User: The target is an HTH arsR-type domain-containing protein from Pseudomonadota.

Target sequence: MSINAYPNFPVNELSRIFKLLSEPNRLRILCSMGLDCTPVSAIIAKTGLSQTNVSFHLRAMREAGVVKGERRGSFVFYCLYDYRLLDILSELEEWRSSSNTERQKQIV

Starting minibinder: SIEEAFPKFLKEADQAYSYLEKEEKKKLIKQGMSEDEAEKAAQKKFGPSHPVYAEADNAETEEEIEAALKKIKKKYNLN

Co-folded model of the target and the binder:
């Protein structure tokens, strides 16, 4: 579909989100949280990433509005800002898988 | 309350350190450093493991959160 068919399509904003999520460790962190608000220690345990790596990616995702930090007692929990992102990622994966199969068939 | 102050701190601290990190990266690239090396150097200086985040995480009062934020603004001459 041509970008010119949608002249007001927010190309730069969408590109920024894709660049953010192109880092595999950010996707791993999001998946470790799922629908739950999750303390940093649990994210570290679930992903196997270092505290510095997790903290760096959480800050980047907080700045982009993808996650939010909440204080619960003595601990800070992280949640997806909008859980629809998980559905969007699932749809994108389904699209990717289906499109590859169709393209491979047409090449043959 | 501390529940209101903490999210504000995160937003403002992230804005401040993100700005400083981006400016440092640009400066290092202009001086001839590769993008990857400049990113790592700027992150080391202004990254999310900065002690002020740990200070705010351990704060027990709103005043301690605000003091942490004031420390950032004073040290880097920010408004």
């Amino acid at each position: 579909m041509s970008i010119n068919a949608y002249p007001n399509f927010p190309v730069n904003e969408l590109s920024r989100i894709f660049k953010l999520l192109s880092e595999p460790n950010r996707l791993r962190i999001l998946c470790s949280m799922g629908l739950d608000c999750t303390p940093v220690s649990a994210i570290i345990a679930k992903t196997g990433l270092s505290q510095t790596n997790v903290s760096f990616h959480l800050r980047a995702m907080r700045e982009a509005g993808v996650v939010k930090g909440e204080r619960r007692g003595s601990f800070v929990f992280y949640c997806l800002y909008d859980y629809r992102l998980l559905d969007i990622l699932s749809e994108l994966e389904e699209w990717r898988s289906s499109s590859n199969t169709e393209r491979q068939k047409q090449i043959v | 309350s501390i529940e209101e102050a903490f999210p504000k701190f995160l937003k403002e601290a992230d804005q401040a350190y993100s700005y400083l990190e981006k400016e440092e990266k640009k400066k290092l690239i202009k001086q001839g450093m590769s993008e990857d090396e400049a990113e790592k150097a700027a992150q080391k200086k202004f990254g999310p493991s900065h002690p002020v985040y740990a200070e705010a995480d351990n704060a027990e009062t709103e005043e301690e959160i605000e003091a942490a934020l004031k420390k950032i603004k004073k040290k880097y001459n920010l408004n």

Model: Every structure and outcome here is a computed prediction, with no laboratory measurement behind it.

User: The first mutant changes binder Phe6 to Tyr and Gly47 to Tyr. Phe6 rests against target Arg71 and Val76, while Gly47 grazes Arg59. What is expected relative to the starting design?

Model: Binding is likely much improved, making this the best design so far. Tyr6 adds target Glu70 to its contacts. Tyr47 lies against target Thr52, Asn53 and Phe56 and hydrogen-bonds to the Asn53 backbone, while binder Asp36 gains a salt bridge to target Lys19. A ring replacing glycine plausibly fills empty space, though neither mutation is tested alone.

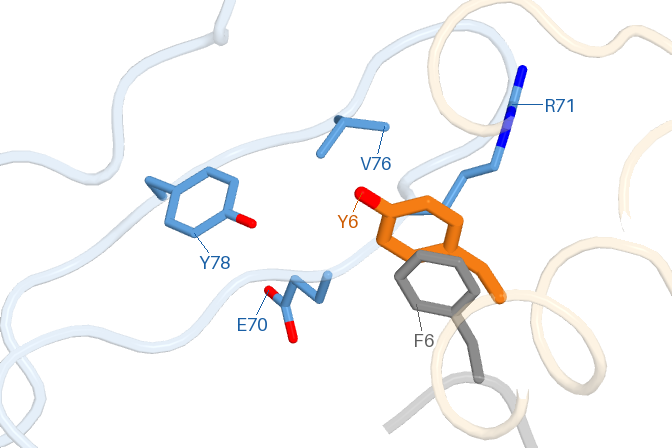
Phe6 to Tyr beside target Glu70, Arg71 and Val76, with the old side chain gray, the new orange and the target blue. Here and below, any dashes link polar atoms that lie close in one sampled model; the discussion ignores those that don't recur across predictions.

User: Are Asp14 to Tyr and Asn58 to Gln deleterious? Asp14 forms a salt bridge with target Arg62 and touches Arg59 and Glu63; Asn58 brushes Arg71.

Model: Yes, severely, according to the prediction. No reliable complex emerges, perhaps because tyrosine cannot replace the charge pairing with Arg62.

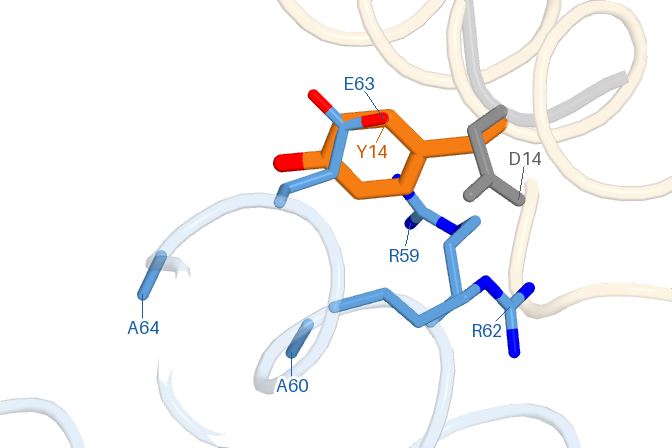
Asp14 to Tyr, overlaid on the earlier pose near target Arg62 and Glu63.

User: Tell me what Ile2 to Trp, Leu10 to Glu, Asp14 to Gln and Ala59 to Gln do to affinity. Ile2 touches target Arg71, Leu10 meets Arg62 and Gly69, Asp14 pairs with Arg62, and Ala59 has a backbone hydrogen bond with Arg71.

Model: They lower predicted affinity sharply, leaving the pose uncertain. Losing both leucine's packing and aspartate's charge around Arg62 could explain it, but four mutations share the blame.

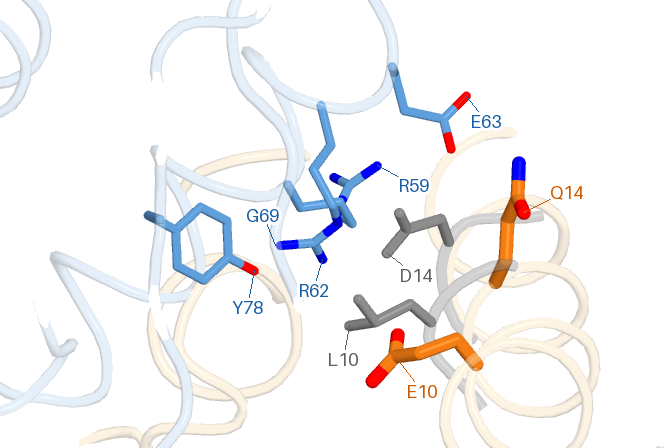
Asp14 to Gln and Leu10 to Glu, overlaid on the earlier pose near target Arg62 and Gly69.

User: Glu21 forms a salt bridge with target Arg59, and Ala54 touches Gln51. Which binds more tightly, a mutant with Glu21 to Met and Ala54 to Glu, or the best design so far?

Model: The best design so far, by a wide predicted margin. The mutant has no dependable pose. Methionine cannot form the salt bridge, and glutamate may crowd Gln51.

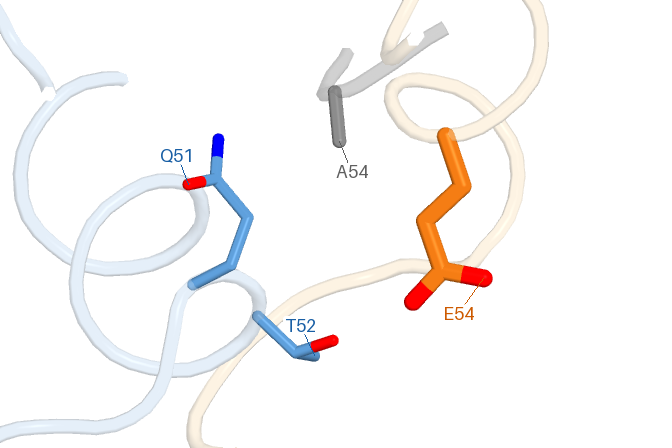
Ala54 to Glu, overlaid on the earlier pose near target Gln51 and Thr52.

User: Do Tyr6 to His and Tyr17 to Gln make the binder stick better? Tyr6 covers target Glu70, Arg71 and Val76; Tyr17 leans on Arg59.

Model: No, modelled binding is far worse, with no convincing placement. Both replacements probably offer less surface to the target's arginines, which often lie against aromatic rings.

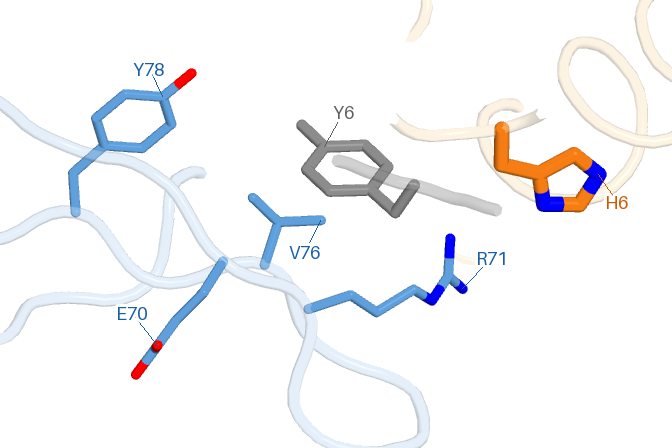
Tyr6 to His, overlaid on the earlier pose near target Arg71 and Val76.

User: What is expected from Glu3 to Asp with His50 to Phe? Glu3 hydrogen-bonds to the target's Gly73 backbone; His50 touches Phe56 and hydrogen-bonds to Arg59.

Model: Binding is likely improved, and this becomes the best design so far. Asp3 only skims target Arg71, while Phe50 lies against Phe56 and Arg59. Both hydrogen bonds disappear, and binder Asp14, Tyr17 and Tyr53 lose their packing with Arg59, so the contacts do not readily explain the gain.

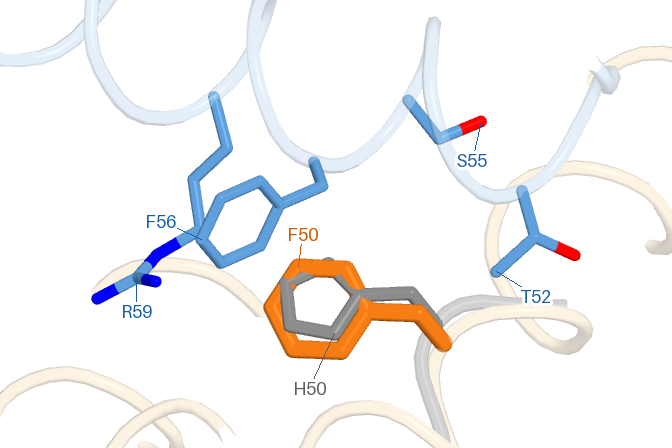
His50 to Phe beside target Phe56 and Arg59.

User: Are Phe50 to His and Pro51 to Leu deleterious? Phe50 contacts target Phe56 and Arg59, and Pro51 contacts Thr52.

Model: No, they are predicted to be advantageous, and both carry forward. His50 regains its hydrogen bond to target Arg59 and touches Ser55 and Phe56, while binder Asp14, Tyr17 and Tyr53 return to Arg59. Leu51 hardly reaches Thr52. Since His50 merely reverts, removing proline from the binder's second helix may be what helps.

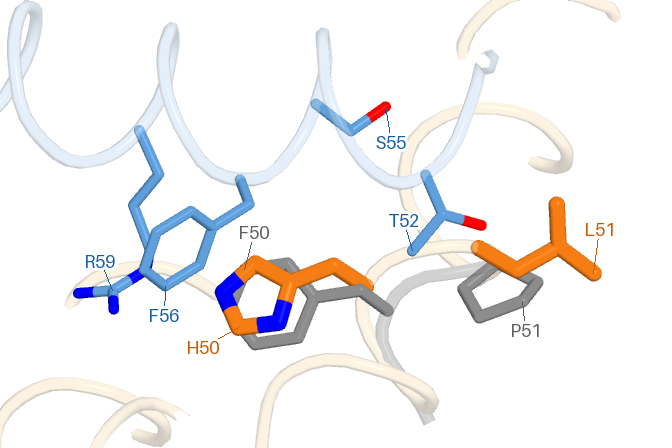
Phe50 to His and Pro51 to Leu near target Thr52, Phe56 and Arg59.

User: Ile2 sits against target Arg71, and Leu10 against Arg62. What do Ile2 to Val and Leu10 to Phe do to affinity?

Model: Predicted affinity falls steeply, and no trustworthy pose remains. Both positions stay hydrophobic, suggesting that size and shape matter at one or both.

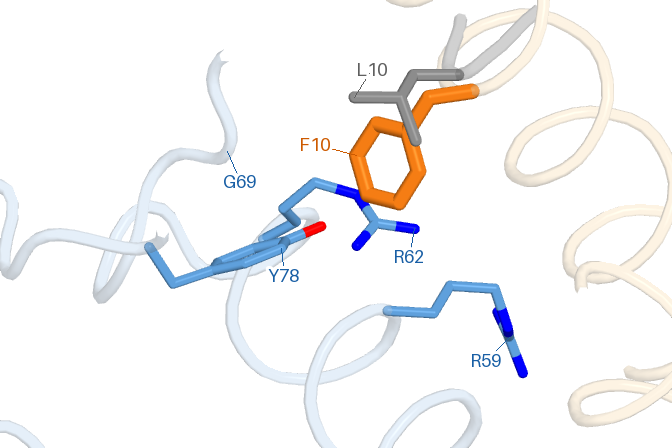
Leu10 to Phe, overlaid on the earlier pose near target Arg62 and Gly69.

User: Compare the best design so far with Tyr6 to Glu, Asp36 to Ser, Ala59 to Gly and Glu60 to Arg combined. Tyr6 touches target Arg71 and Val76, Asp36 pairs with Lys19, Ala59 bonds with Arg71 through backbone, and Glu60 grazes Arg71.

Model: The best design so far is expected to bind far more tightly. The mutant cannot be placed reliably, possibly because it surrenders a ring and a salt bridge while adding positive charge near Arg71.

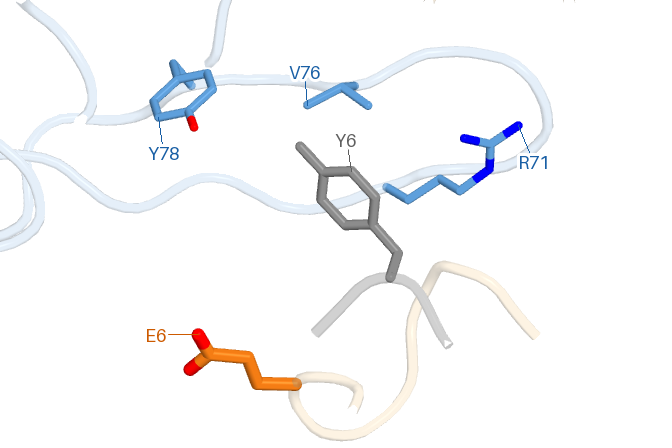
Tyr6 to Glu, overlaid on the earlier pose near target Arg71 and Val76.

User: Do Asp3 to Glu, Pro7 to Ser, Lys11 to Asn and Glu23 to Lys help it stick? Asp3 skims target Arg71; the others make no lasting target contact.

Model: Yes, predicted binding improves, giving a new best design so far. Glu3 lies against Arg71 and recovers the hydrogen bond to the target's Gly73 backbone; the other three still make no lasting contact. Glutamate's reach may help, as may removing proline from the first helix, but neither is isolated.

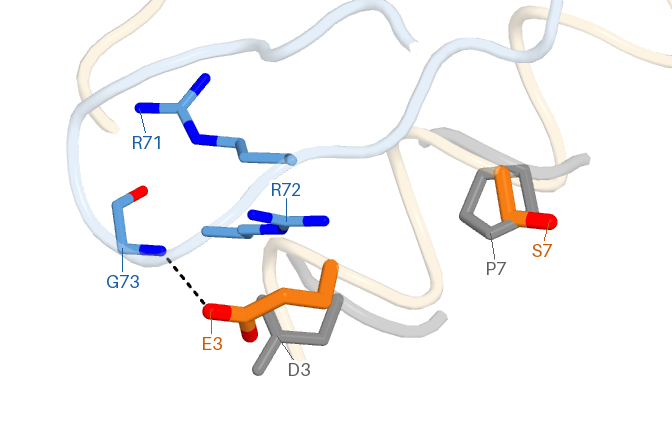
Asp3 to Glu and Pro7 to Ser, with target Arg71, Arg72 and Gly73.

User: What is expected from Tyr17 to His with Ala54 to Ser? Tyr17 rests on target Arg59, and Ala54 on Gln51.

Model: Binding is likely greatly impaired, with no settled pose. Histidine may cover Arg59 less well, or serine's hydroxyl may not suit alanine's spot.

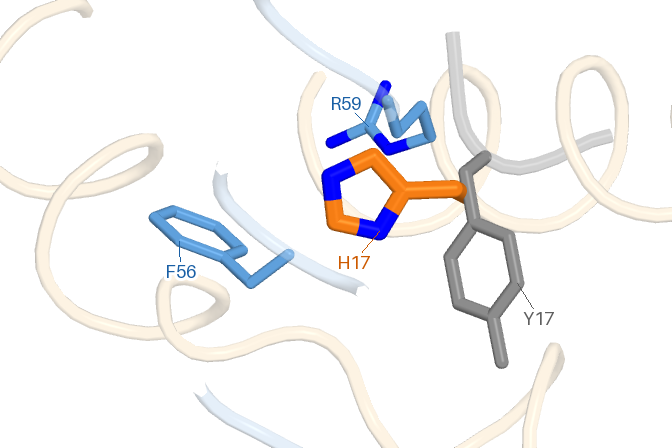
Tyr17 to His, overlaid on the earlier pose near target Phe56 and Arg59.

User: Are Leu10 to Glu and Ala54 to Asp deleterious? Leu10 contacts target Arg62 and Gly69, and Ala54 contacts Gln51.

Model: Yes, strongly so in the prediction, which finds no credible complex. Even with Arg62 nearby, charged groups may be poor substitutes for nonpolar packing.

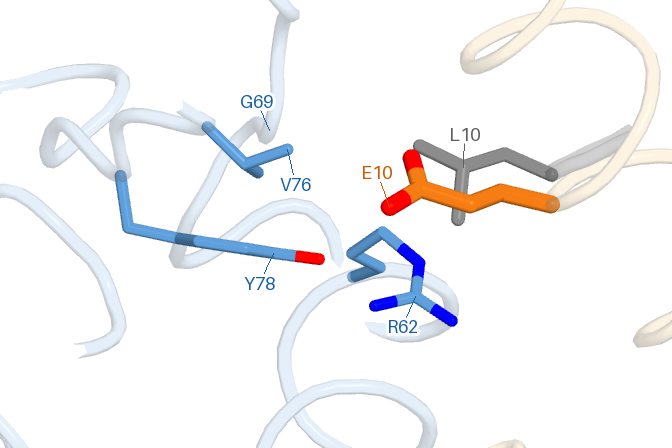
Leu10 to Glu, overlaid on the earlier pose near target Arg62 and Gly69.

User: Tell me what Tyr6 to Val and Ala54 to His do to affinity. Tyr6 spans target Glu70, Arg71 and Val76; Ala54 adjoins Gln51.

Model: They greatly lower expected affinity, and the pose is unresolved. Valine may be too short to span that strand surface, and histidine too bulky beside Gln51.

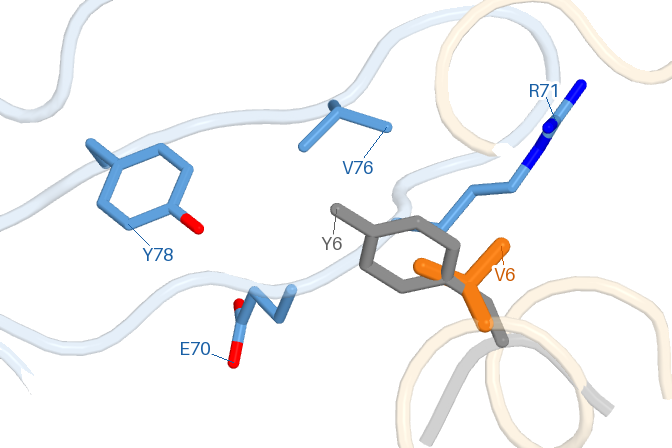
Tyr6 to Val, overlaid on the earlier pose near target Glu70, Arg71 and Val76.

User: Tyr53 touches target Ser55 and Arg59, and Asp57 touches Val76. How does Tyr53 to Asp with Asp57 to Met compare with the best design so far?

Model: The mutant is predicted to bind far more weakly, without a clear pose. Losing another ring beside Arg59 is one possible cause.

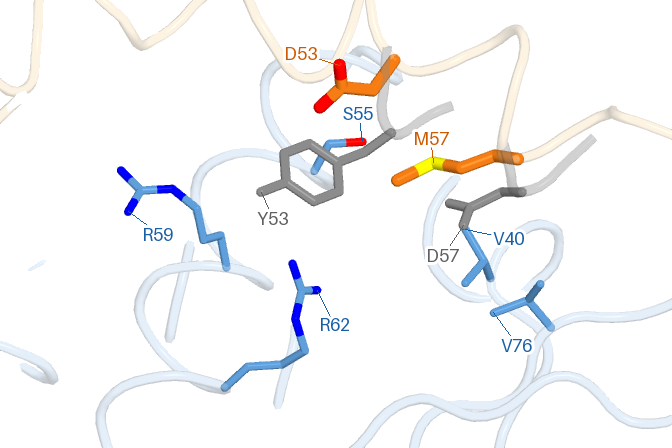
Asp57 to Met and Tyr53 to Asp, overlaid on the earlier pose near target Ser55, Arg59 and Val76.

User: Do Ile2 to Arg and Glu3 to Asn improve binding? Both original residues touch target Arg71, and Glu3 hydrogen-bonds to the Gly73 backbone.

Model: No, computed binding is much worse. Arg2 puts positive charge beside Arg71, while Asn3 touches Arg71 but loses the hydrogen bond. Repulsion seems the likelier cause, since improved designs with Asp3 also lack that bond.

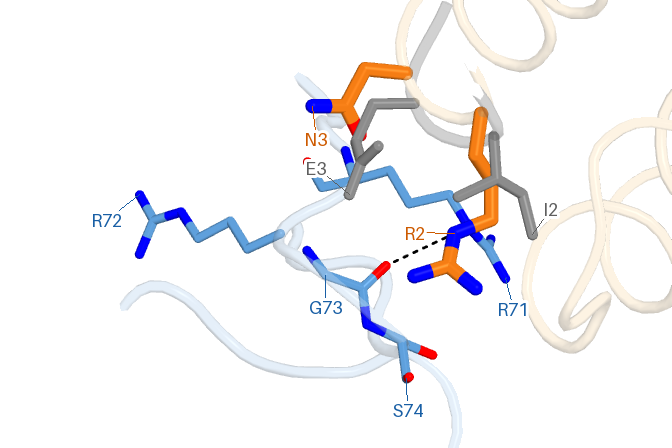
Ile2 to Arg and Glu3 to Asn near target Arg71 and Gly73.

User: What is expected from Glu3 to Arg with Leu10 to Ala? Glu3 engages target Arg71 and Gly73; Leu10 meets Arg62 and Gly69.

Model: Binding is likely heavily impaired. Arg3 trades its old contacts for a salt bridge with target Glu70, and Ala10 loses steady contact with the target. The new charge pair apparently cannot offset those losses.

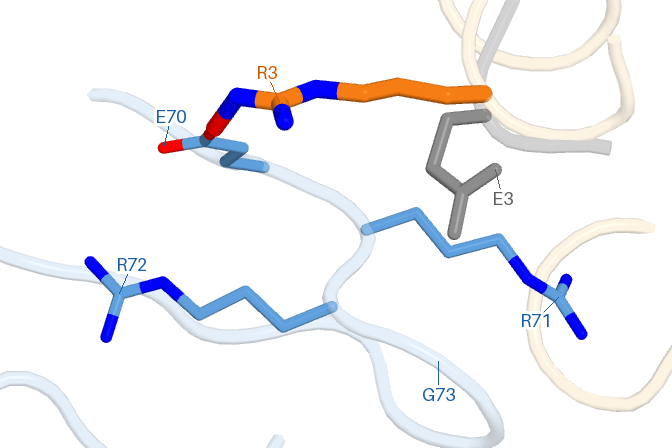
Glu3 to Arg near target Glu70, Arg71 and Gly73.

User: Which design is best overall, and what does this target want?

Model: The best carries Phe6 to Tyr, Pro7 to Ser, Lys11 to Asn, Glu23 to Lys, Gly47 to Tyr and Pro51 to Leu. It has a confidently modelled interface and far better predicted binding than the start.

Final sequence: SIEEAYSKFLNEADQAYSYLEKKEKKKLIKQGMSEDEAEKAAQKKFYPSHLVYAEADNAETEEEIEAALKKIKKKYNLN

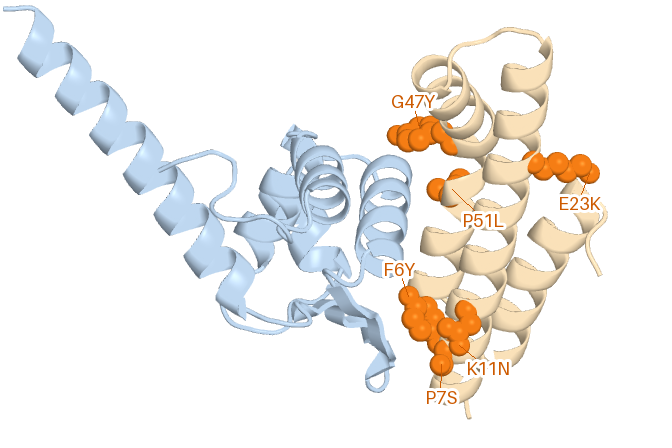
The final complex, with the target pale blue, the binder pale orange and side chains differing from the start as orange spheres.

The predictions favor binder aromatics against the target's strand and helix surfaces: Tyr6 on Arg71 and Val76, Tyr47 on Thr52, Asn53 and Phe56, and Tyr17 and Tyr53 on Arg59, with histidine or phenylalanine at binder position 50. They favor acidic partners for the target's positive charges: Asp14 for Arg62, Glu21 for Arg59, and Asp36 and Glu39 for Lys19. In the binder, they also favor Ile2 and Leu10 for nonpolar packing, an acid at position 3 and a small alanine at 54.

They disfavor shrinking those tyrosines, removing salt bridges, putting positive charge near target Arg71 and, more tentatively, keeping binder prolines 7 and 51. Every mutant combines mutations, so each single-position preference remains an inference.